Engineer: The target is bacterial ribose 5-phosphate isomerase B: MKLTTIHLASDHAGYLLKRHVISFLQKEGYSIVDHGADSEQSVDYPDYAHKLAKNINEQTFGIAVCGSGIGISIALNRHSNVRAALCWNQTMATLSRQHNNANVCVLSGRFLSLTDAEKIVTAFLTSSFEGGRHQNRIDKINIK

The starting design is an 80-residue minibinder: QSPREFLRNEGGEVEGVEFERQRDKETGRPLLVVQISFRTPDGDRAYVIAKAPVPTPAARRRVKREAREIAREMRELAAQ

Predicted complex (target, then binder):
């Protein structure tokens, strides 16, 4: 029984893609917490980035969606427990995990097809961190 | 972490229990996908997903009963 929990958030521009990704992940057997937004009505993406970030720890992954992915990624990365990666393709998703130990996958709601989003989140969730020299670099990310 | 433990940790109000038949991609054996949907105390939507083998109609009935029992327990916790 698969109990990996995926936490998701979006603004209005990411809402439809987030809904699709939720449906896809449910079929794949992931348990889900959807932190909103709940519609395409205009909202402020930082509010949702902050809700998502509070739920990111050693046992959880996040997926965040806004229009380009850029804004929500910036807001997420203000949190010391978050390493958000804007993933435009499978290769970036794989490398973000393998090299950067990313714990939030950020998607563009405007520019990604539904099929590409499925491939990106699959690569993100199934790739493992490589450790070694990458850990040394990651240890330097957070500002004292 | 068991489904009951996960639901106790998240809390909230059950909104539904849904079932979908699938077959295991590798073995072809029948599975029942169980989804419990609920709303957390913070107002977020949450879904607990489990896949259980159901080789017989009796197994399918047992899985459905267990899922409904979990949902009932969660409703009782929310009422406290």
């Amino acid at each position: 029984m698969k109990l990996t929990t995926i936490h998701l958030a979006s603004d209005h521009a990411g809402y439809l893609l987030k809904r699709h990704v939720i449906s896809f992940l449910q079929k794949e057997g992931y348990s889900i917490v959807d932190h909103g937004a709940d519609s395409e009505q205009s909202v402020d993406y930082p509010d949702y980035a902050h809700k998502l970030a509070k739920n990111i720890n050693e046992q959880t992954f996040g997926i965040a969606v806004c229009g380009s992915g850029i804004g929500i990624s910036i807001a997420l990365n203000r949190h010391s427990n978050v390493r958000a990666a804007l993933c435009w393709n499978q290769t970036m998703a794989t490398l973000s995990r393998q090299h950067n130990n990313a714990n939030v996958c950020v998607l563009s709601g405007r520019f990604l097809s539904l099929t590409d989003a499925e491939k990106i989140v699959t690569a993100f969730l199934t790739s493992s961190f490589e450790g070694g020299r990458h850990q040394n670099r990651i240890d330097k990310i957070n500002i004292k | 972490q068991s489904p009951r433990e996960f639901l106790r940790n998240e809390g909230g109000e059950v909104e539904g229990v849904e079932f979908e038949r699938q077959r295991d991609k590798e073995t072809g054996r029948p599975l029942l996908v169980v989804q419990i949907s609920f709303r957390t105390p913070d107002g977020d939507r949450a879904y607990v997903i489990a896949k259980a083998p159901v080789p017989t109609p009796a197994a399918r009935r047992r899985v459905k009963r267990e899922a409904r029992e979990i949902a009932r327990e969660m409703r009782e916790l929310a009422a406290q």

How does it sit?

Analyst: Every structure and binding change here is a computed prediction, not an observation. The binder's third strand pairs with the target strand running from Ser31 to Asp34, while its first helix rests on target Met1 and Thr5.

Engineer: Does changing the binder's phenylalanine 6 to glutamine compromise binding?

Analyst: Yes, predicted binding weakens. This first-helix ring lies against target Thr5, whereas the glutamine variant cannot be placed with confidence. Losing a nonpolar surface may be the cause.

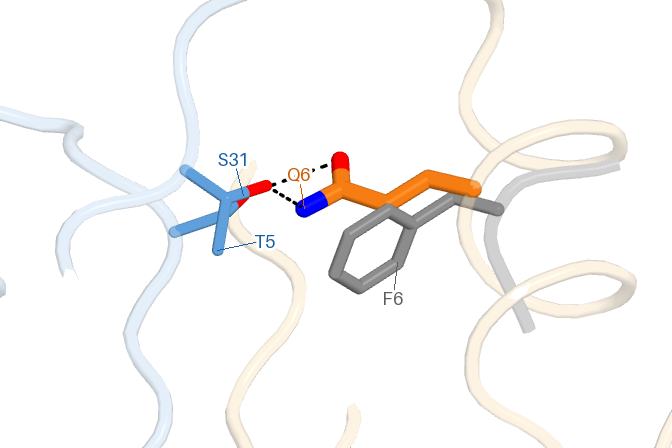
Phenylalanine 6 to glutamine, with the old side chain gray, the new one orange, and target Thr5 and Ser31 blue. Dashes in these pictures mark polar contacts in a single prediction; the text goes by what most predictions agree on, which may be fewer bonds.

Engineer: Would alanine 50 to lysine be a step backward?

Analyst: No, the prediction is more like standing still. The third-strand alanine touches target Met1, while lysine finds no lasting partner. Contacts elsewhere shift both ways, and alanine stays.

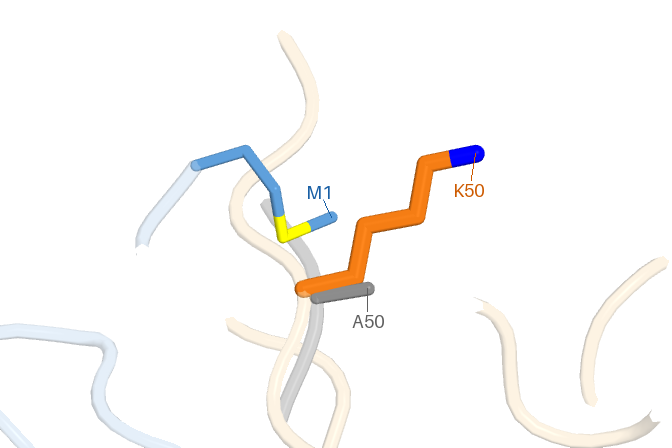
Alanine 50 to lysine, with target Met1.

Engineer: Is alanine 50 to tyrosine bad news for binding?

Analyst: No, good news: predicted binding rises, making this the best design so far. Tyrosine still meets target Met1, and its ring plausibly covers more of that nonpolar side chain, although binder Tyr47 loses contact with target Gln26.

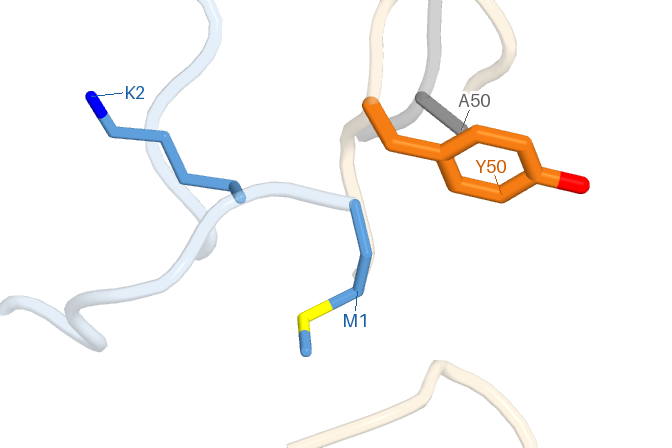
Alanine 50 to tyrosine, with target Met1 and Lys2.

Engineer: With Tyr50 in place, is arginine 45 to lysine likely to strengthen binding?

Analyst: No, it is predicted to be neutral, so arginine stays. This third-strand position makes a backbone-to-backbone hydrogen bond with target Asp34, which either residue can supply.

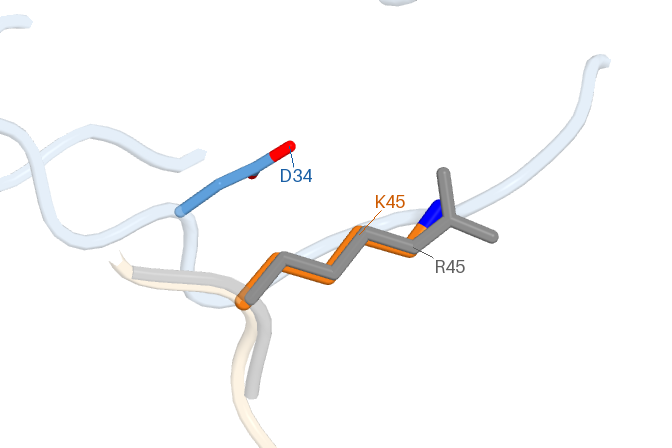
Arginine 45 to lysine, with target Asp34.

Engineer: Should binder valine 33 to leucine be considered a gain-of-binding variant?

Analyst: Yes, it gains predicted binding and is carried forward. On the second strand, valine has no steady target contact, while the longer leucine grazes target Gln26, Lys27 and Gly29. The benefit may be indirect: binder Gln22 now hydrogen-bonds to the target's Lys27 backbone, binder Lys51 meets target Glu28, and binder Phe6 reaches target Ser31.

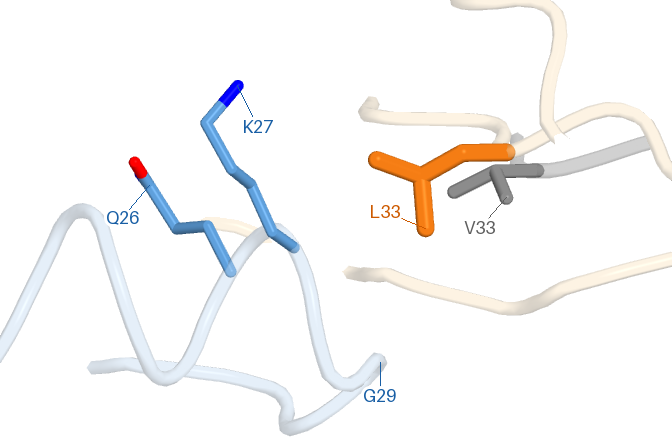
Valine 33 to leucine, with target Gln26, Lys27 and Gly29.

Engineer: Do glutamate 10 to tyrosine and valine 48 to alanine together compromise binding?

Analyst: No, they are a predicted improvement, and both are kept. Where glutamate has no regular partner, the first-helix tyrosine lies against target Thr5, His7 and Val33 and hydrogen-bonds to that histidine. Binder Gln1 gains a hydrogen bond to target Thr5, and binder Phe6 reaches target Val33. Third-strand position 48 only brushes target Ser31 either way. Neither substitution can take the credit alone.

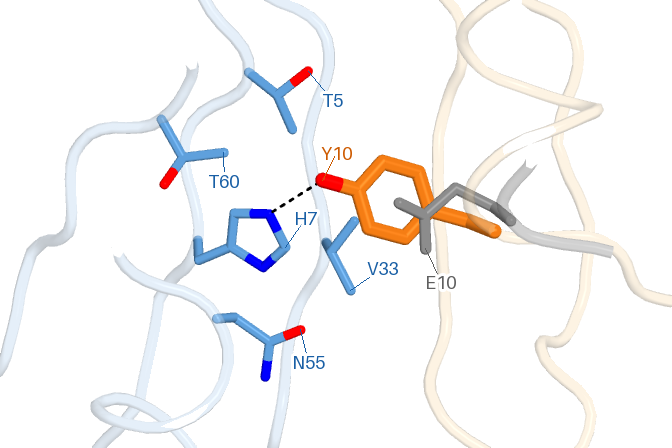
Glutamate 10 to tyrosine, with target Thr5, His7, Val33, Asn55 and Thr60.

Engineer: Would phenylalanine 6 to leucine be a step backward?

Analyst: No, modelled binding holds level. The ring rests on target Thr5, Ser31 and Val33, whereas leucine only skims the first two. A smaller hydrophobic group apparently suffices, but phenylalanine stays.

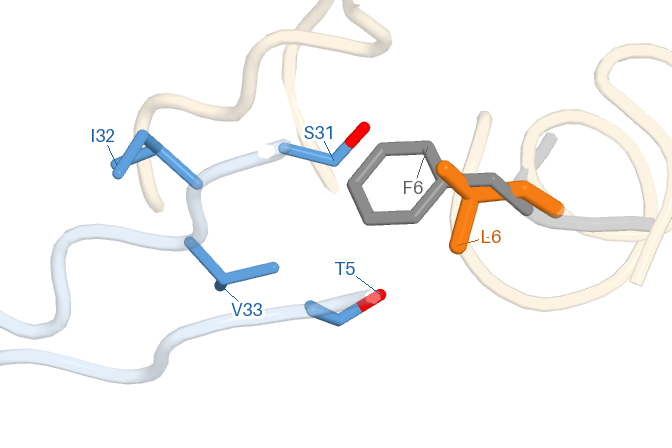
Phenylalanine 6 to leucine, with target Thr5, Ser31, Ile32 and Val33.

Engineer: Is tyrosine 47 to phenylalanine bad news for binding?

Analyst: No, the prediction is neutral news. Both third-strand residues lean on target Ile32 and hydrogen-bond with it through the backbone, so the hydroxyl looks dispensable. Tyrosine remains.

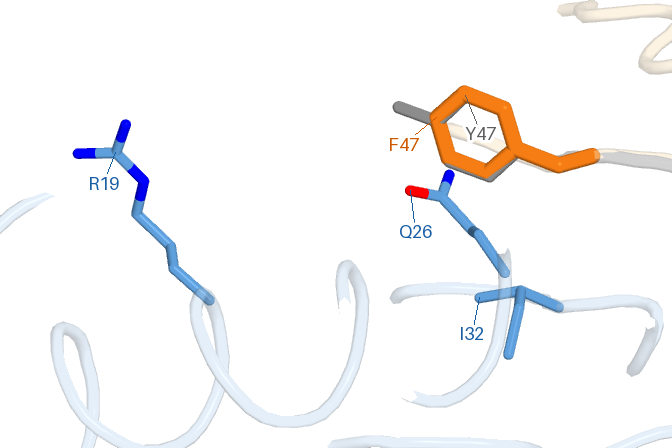
Tyrosine 47 to phenylalanine, with target Arg19, Gln26 and Ile32.

Engineer: Is phenylalanine 6 to tyrosine likely to strengthen binding?

Analyst: No, it is expected to weaken it and is dropped. Tyrosine keeps target Thr5 and Ser31 and adds a hydrogen bond to the target's Ile32 backbone, but loses target Val33. Since leucine is tolerated and glutamine is not, I infer that this site disfavors polar groups, which are costly to take out of water.

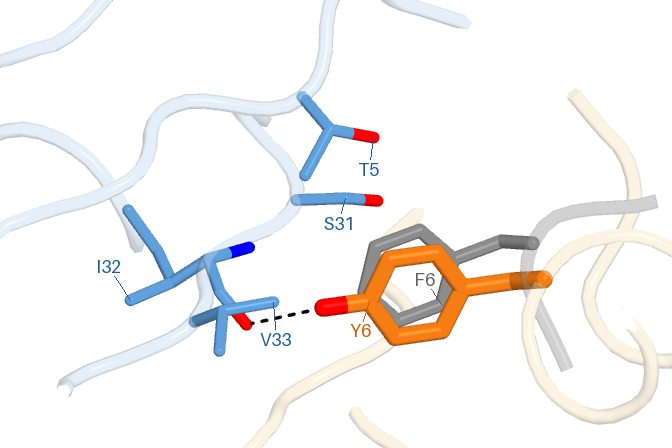
Phenylalanine 6 to tyrosine, with target Thr5, Ser31, Ile32 and Val33.

Engineer: Should alanine 46 to leucine be considered a gain-of-binding variant?

Analyst: No, it loses a great deal of predicted binding, so alanine stays. Both third-strand residues touch target Val33, but with leucine, binder Phe6, Tyr10 and Asp44 lose their respective contacts with target Val33, Thr5 and Asp34. The added bulk probably wedges the surfaces apart.

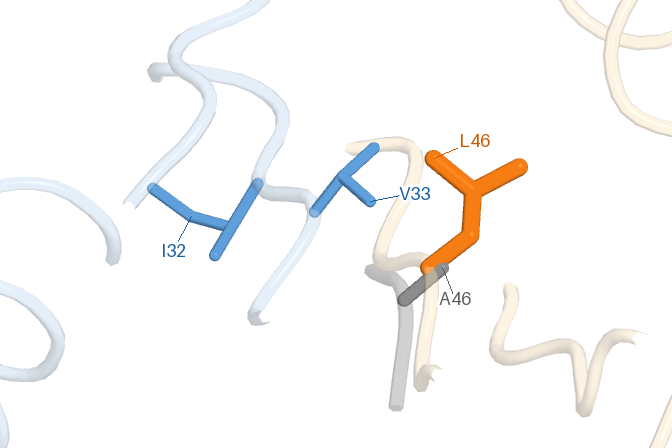
Alanine 46 to leucine, with target Ile32 and Val33.

Engineer: Does glutamate 20 to serine compromise binding?

Analyst: No, it is predicted to match the best design so far, which stands. The first-strand glutamate only grazes target Lys27, and serine has no steady contact, so little seems to be at stake.

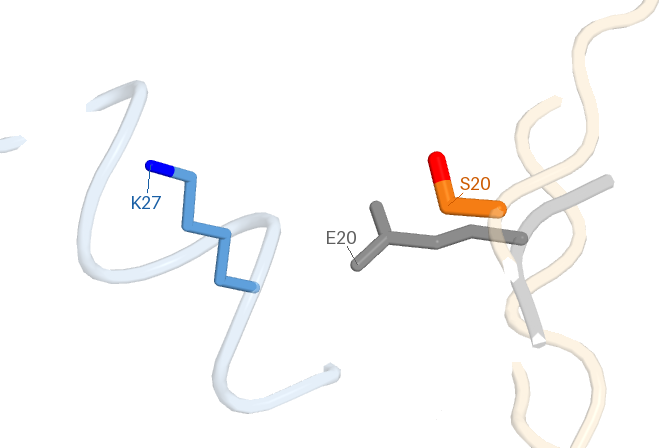
Glutamate 20 to serine, with target Lys27.

Engineer: Would leucine 33 to serine be a step backward?

Analyst: Yes, computed binding worsens, and leucine stays. Serine gives up the light contact with target Gln26, Lys27 and Gly29, and binder Gln22 loses its hydrogen bond to the target's Lys27 backbone. Together with valine's result, this suggests leucine's reach helps seat this edge.

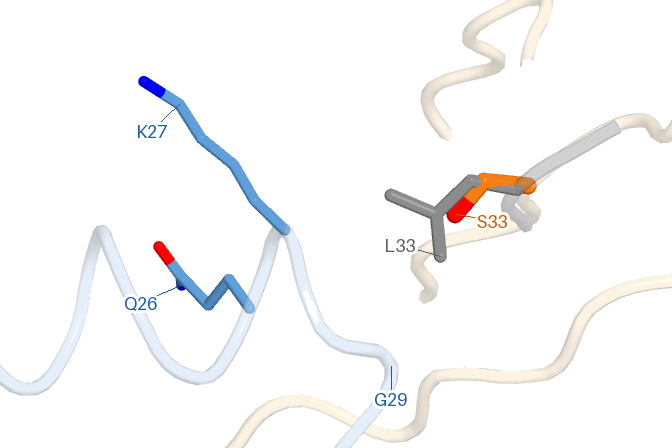
Leucine 33 to serine, with target Gln26, Lys27 and Gly29.

Engineer: Is alanine 46 to glutamate bad news for binding?

Analyst: Yes, predicted binding suffers badly, and the variant is dropped. Alanine fits against target Val33, but no reliable arrangement emerges with glutamate. As with leucine, size is the likely problem, perhaps compounded by a charge beside a nonpolar residue.

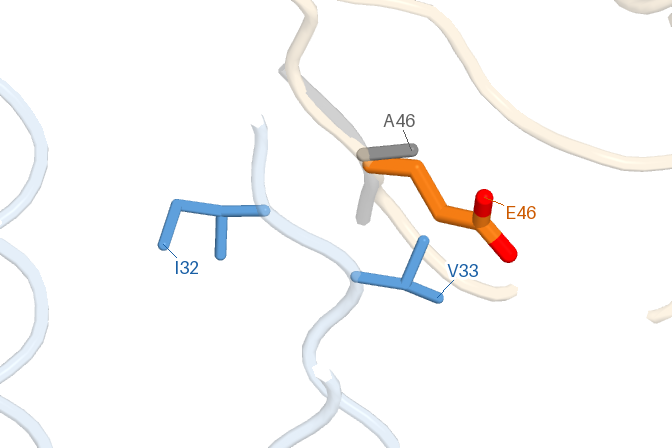
Alanine 46 to glutamate, laid onto the earlier design's pose, with target Ile32 and Val33.

Engineer: Is glutamine 1 to tyrosine likely to strengthen binding?

Analyst: No, the expected effect is neutral, so glutamine remains. This terminal residue keeps its backbone hydrogen bond with target Leu3 and swaps a hydrogen bond to target Thr5 for one to target Gln59. Gains and losses elsewhere seem to cancel too.

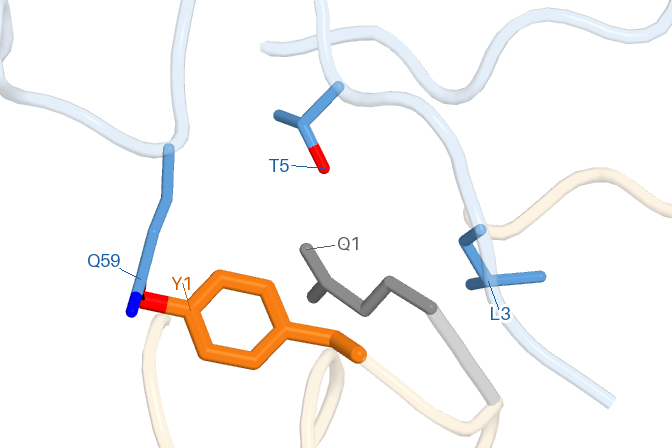
Glutamine 1 to tyrosine, with target Leu3, Thr5 and Gln59.

Engineer: Should tyrosine 10 to serine be considered a gain-of-binding variant?

Analyst: No, predicted binding is about the same, and tyrosine stays. Serine loses the contacts with target Thr5, His7 and Val33 at no evident cost. The earlier paired gain may therefore owe more to removing glutamate, or to alanine at position 48, than to the ring.

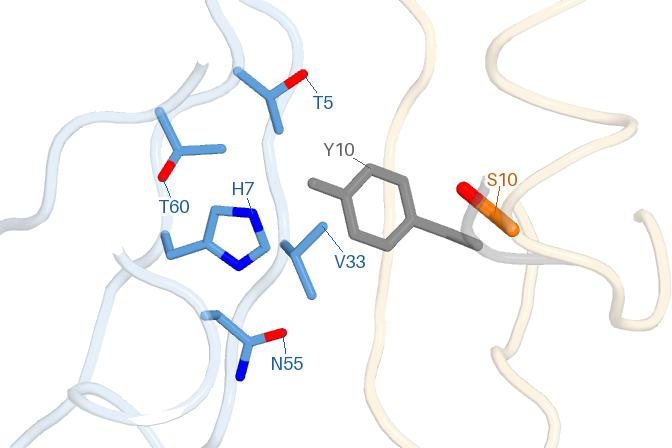
Tyrosine 10 to serine, with target Thr5, His7, Val33, Asn55 and Thr60.

Engineer: Does aspartate 44 to tyrosine compromise binding?

Analyst: Yes, modelled binding falls, so aspartate stays. From the third strand, it touches target Asp34, hydrogen-bonds to target His35 and forms a salt bridge with target Lys51. Tyrosine merely rests against the last two, suggesting that packing cannot replace those polar interactions.

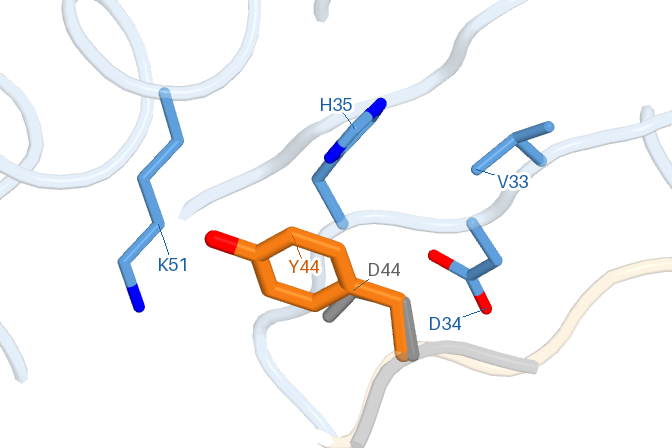
Aspartate 44 to tyrosine, with target Val33, Asp34, His35 and Lys51.

Engineer: Would leucine 7 to alanine be a step backward?

Analyst: No, it is a predicted step forward and is kept. Neither first-helix residue steadily touches the target, and binder Ala46 loses its contact with target Val33. The contacts don't explain this gain.

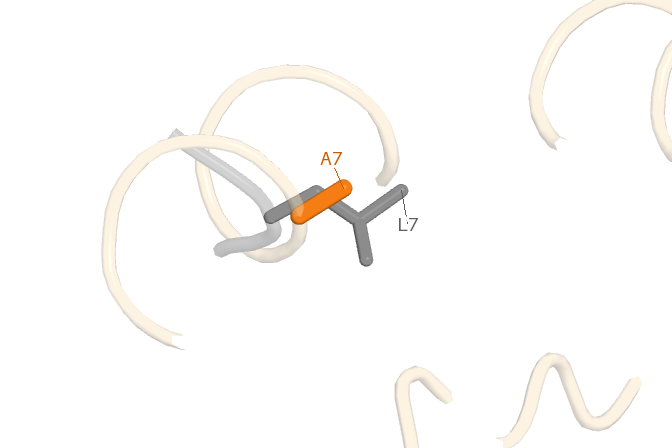
Leucine 7 to alanine, with no target residue close enough to be drawn.

Engineer: Which design is best overall?

Analyst: The one combining leucine 7 to alanine, glutamate 10 to tyrosine, valine 33 to leucine, valine 48 to alanine and alanine 50 to tyrosine. It is predicted to bind far better than the start, with a confidently modelled interface. Its sequence is: QSPREFARNYGGEVEGVEFERQRDKETGRPLLLVQISFRTPDGDRAYAIYKAPVPTPAARRRVKREAREIAREMRELAAQ

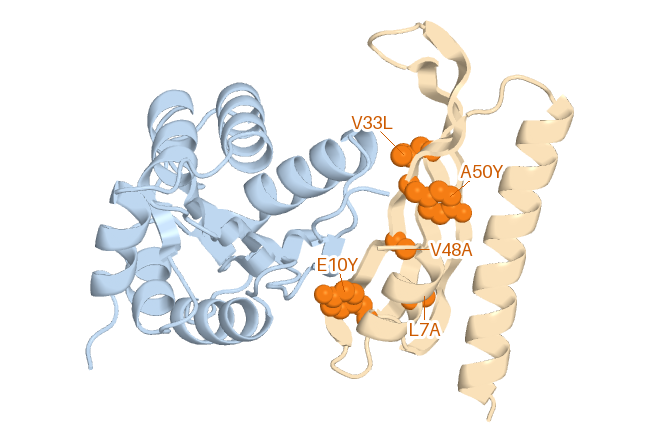
The whole final complex, with the target pale blue, the binder pale orange and side chains that differ from the start as orange spheres.

Engineer: What does this target want from a binder?

Analyst: The predictions favor a strand whose backbone, at binder positions 45, 47 and 49, hydrogen-bonds to target Asp34, Ile32 and Ser31. Along it, they favor aspartate at 44 facing target His35 and Lys51, a small residue at 46, and tyrosine at 50, although its contact with target Met1 is not among the final design's steady ones. Around that strand, they prefer phenylalanine or leucine at binder position 6, leucine at 33 and, for unclear reasons, alanine at 7. Binder positions 1, 10, 20, 45 and 47 tolerate the neutral alternatives described. The predictions argue against polar groups at 6, shortening Leu33, trading Asp44's charge for a ring and, above all, bulk at 46.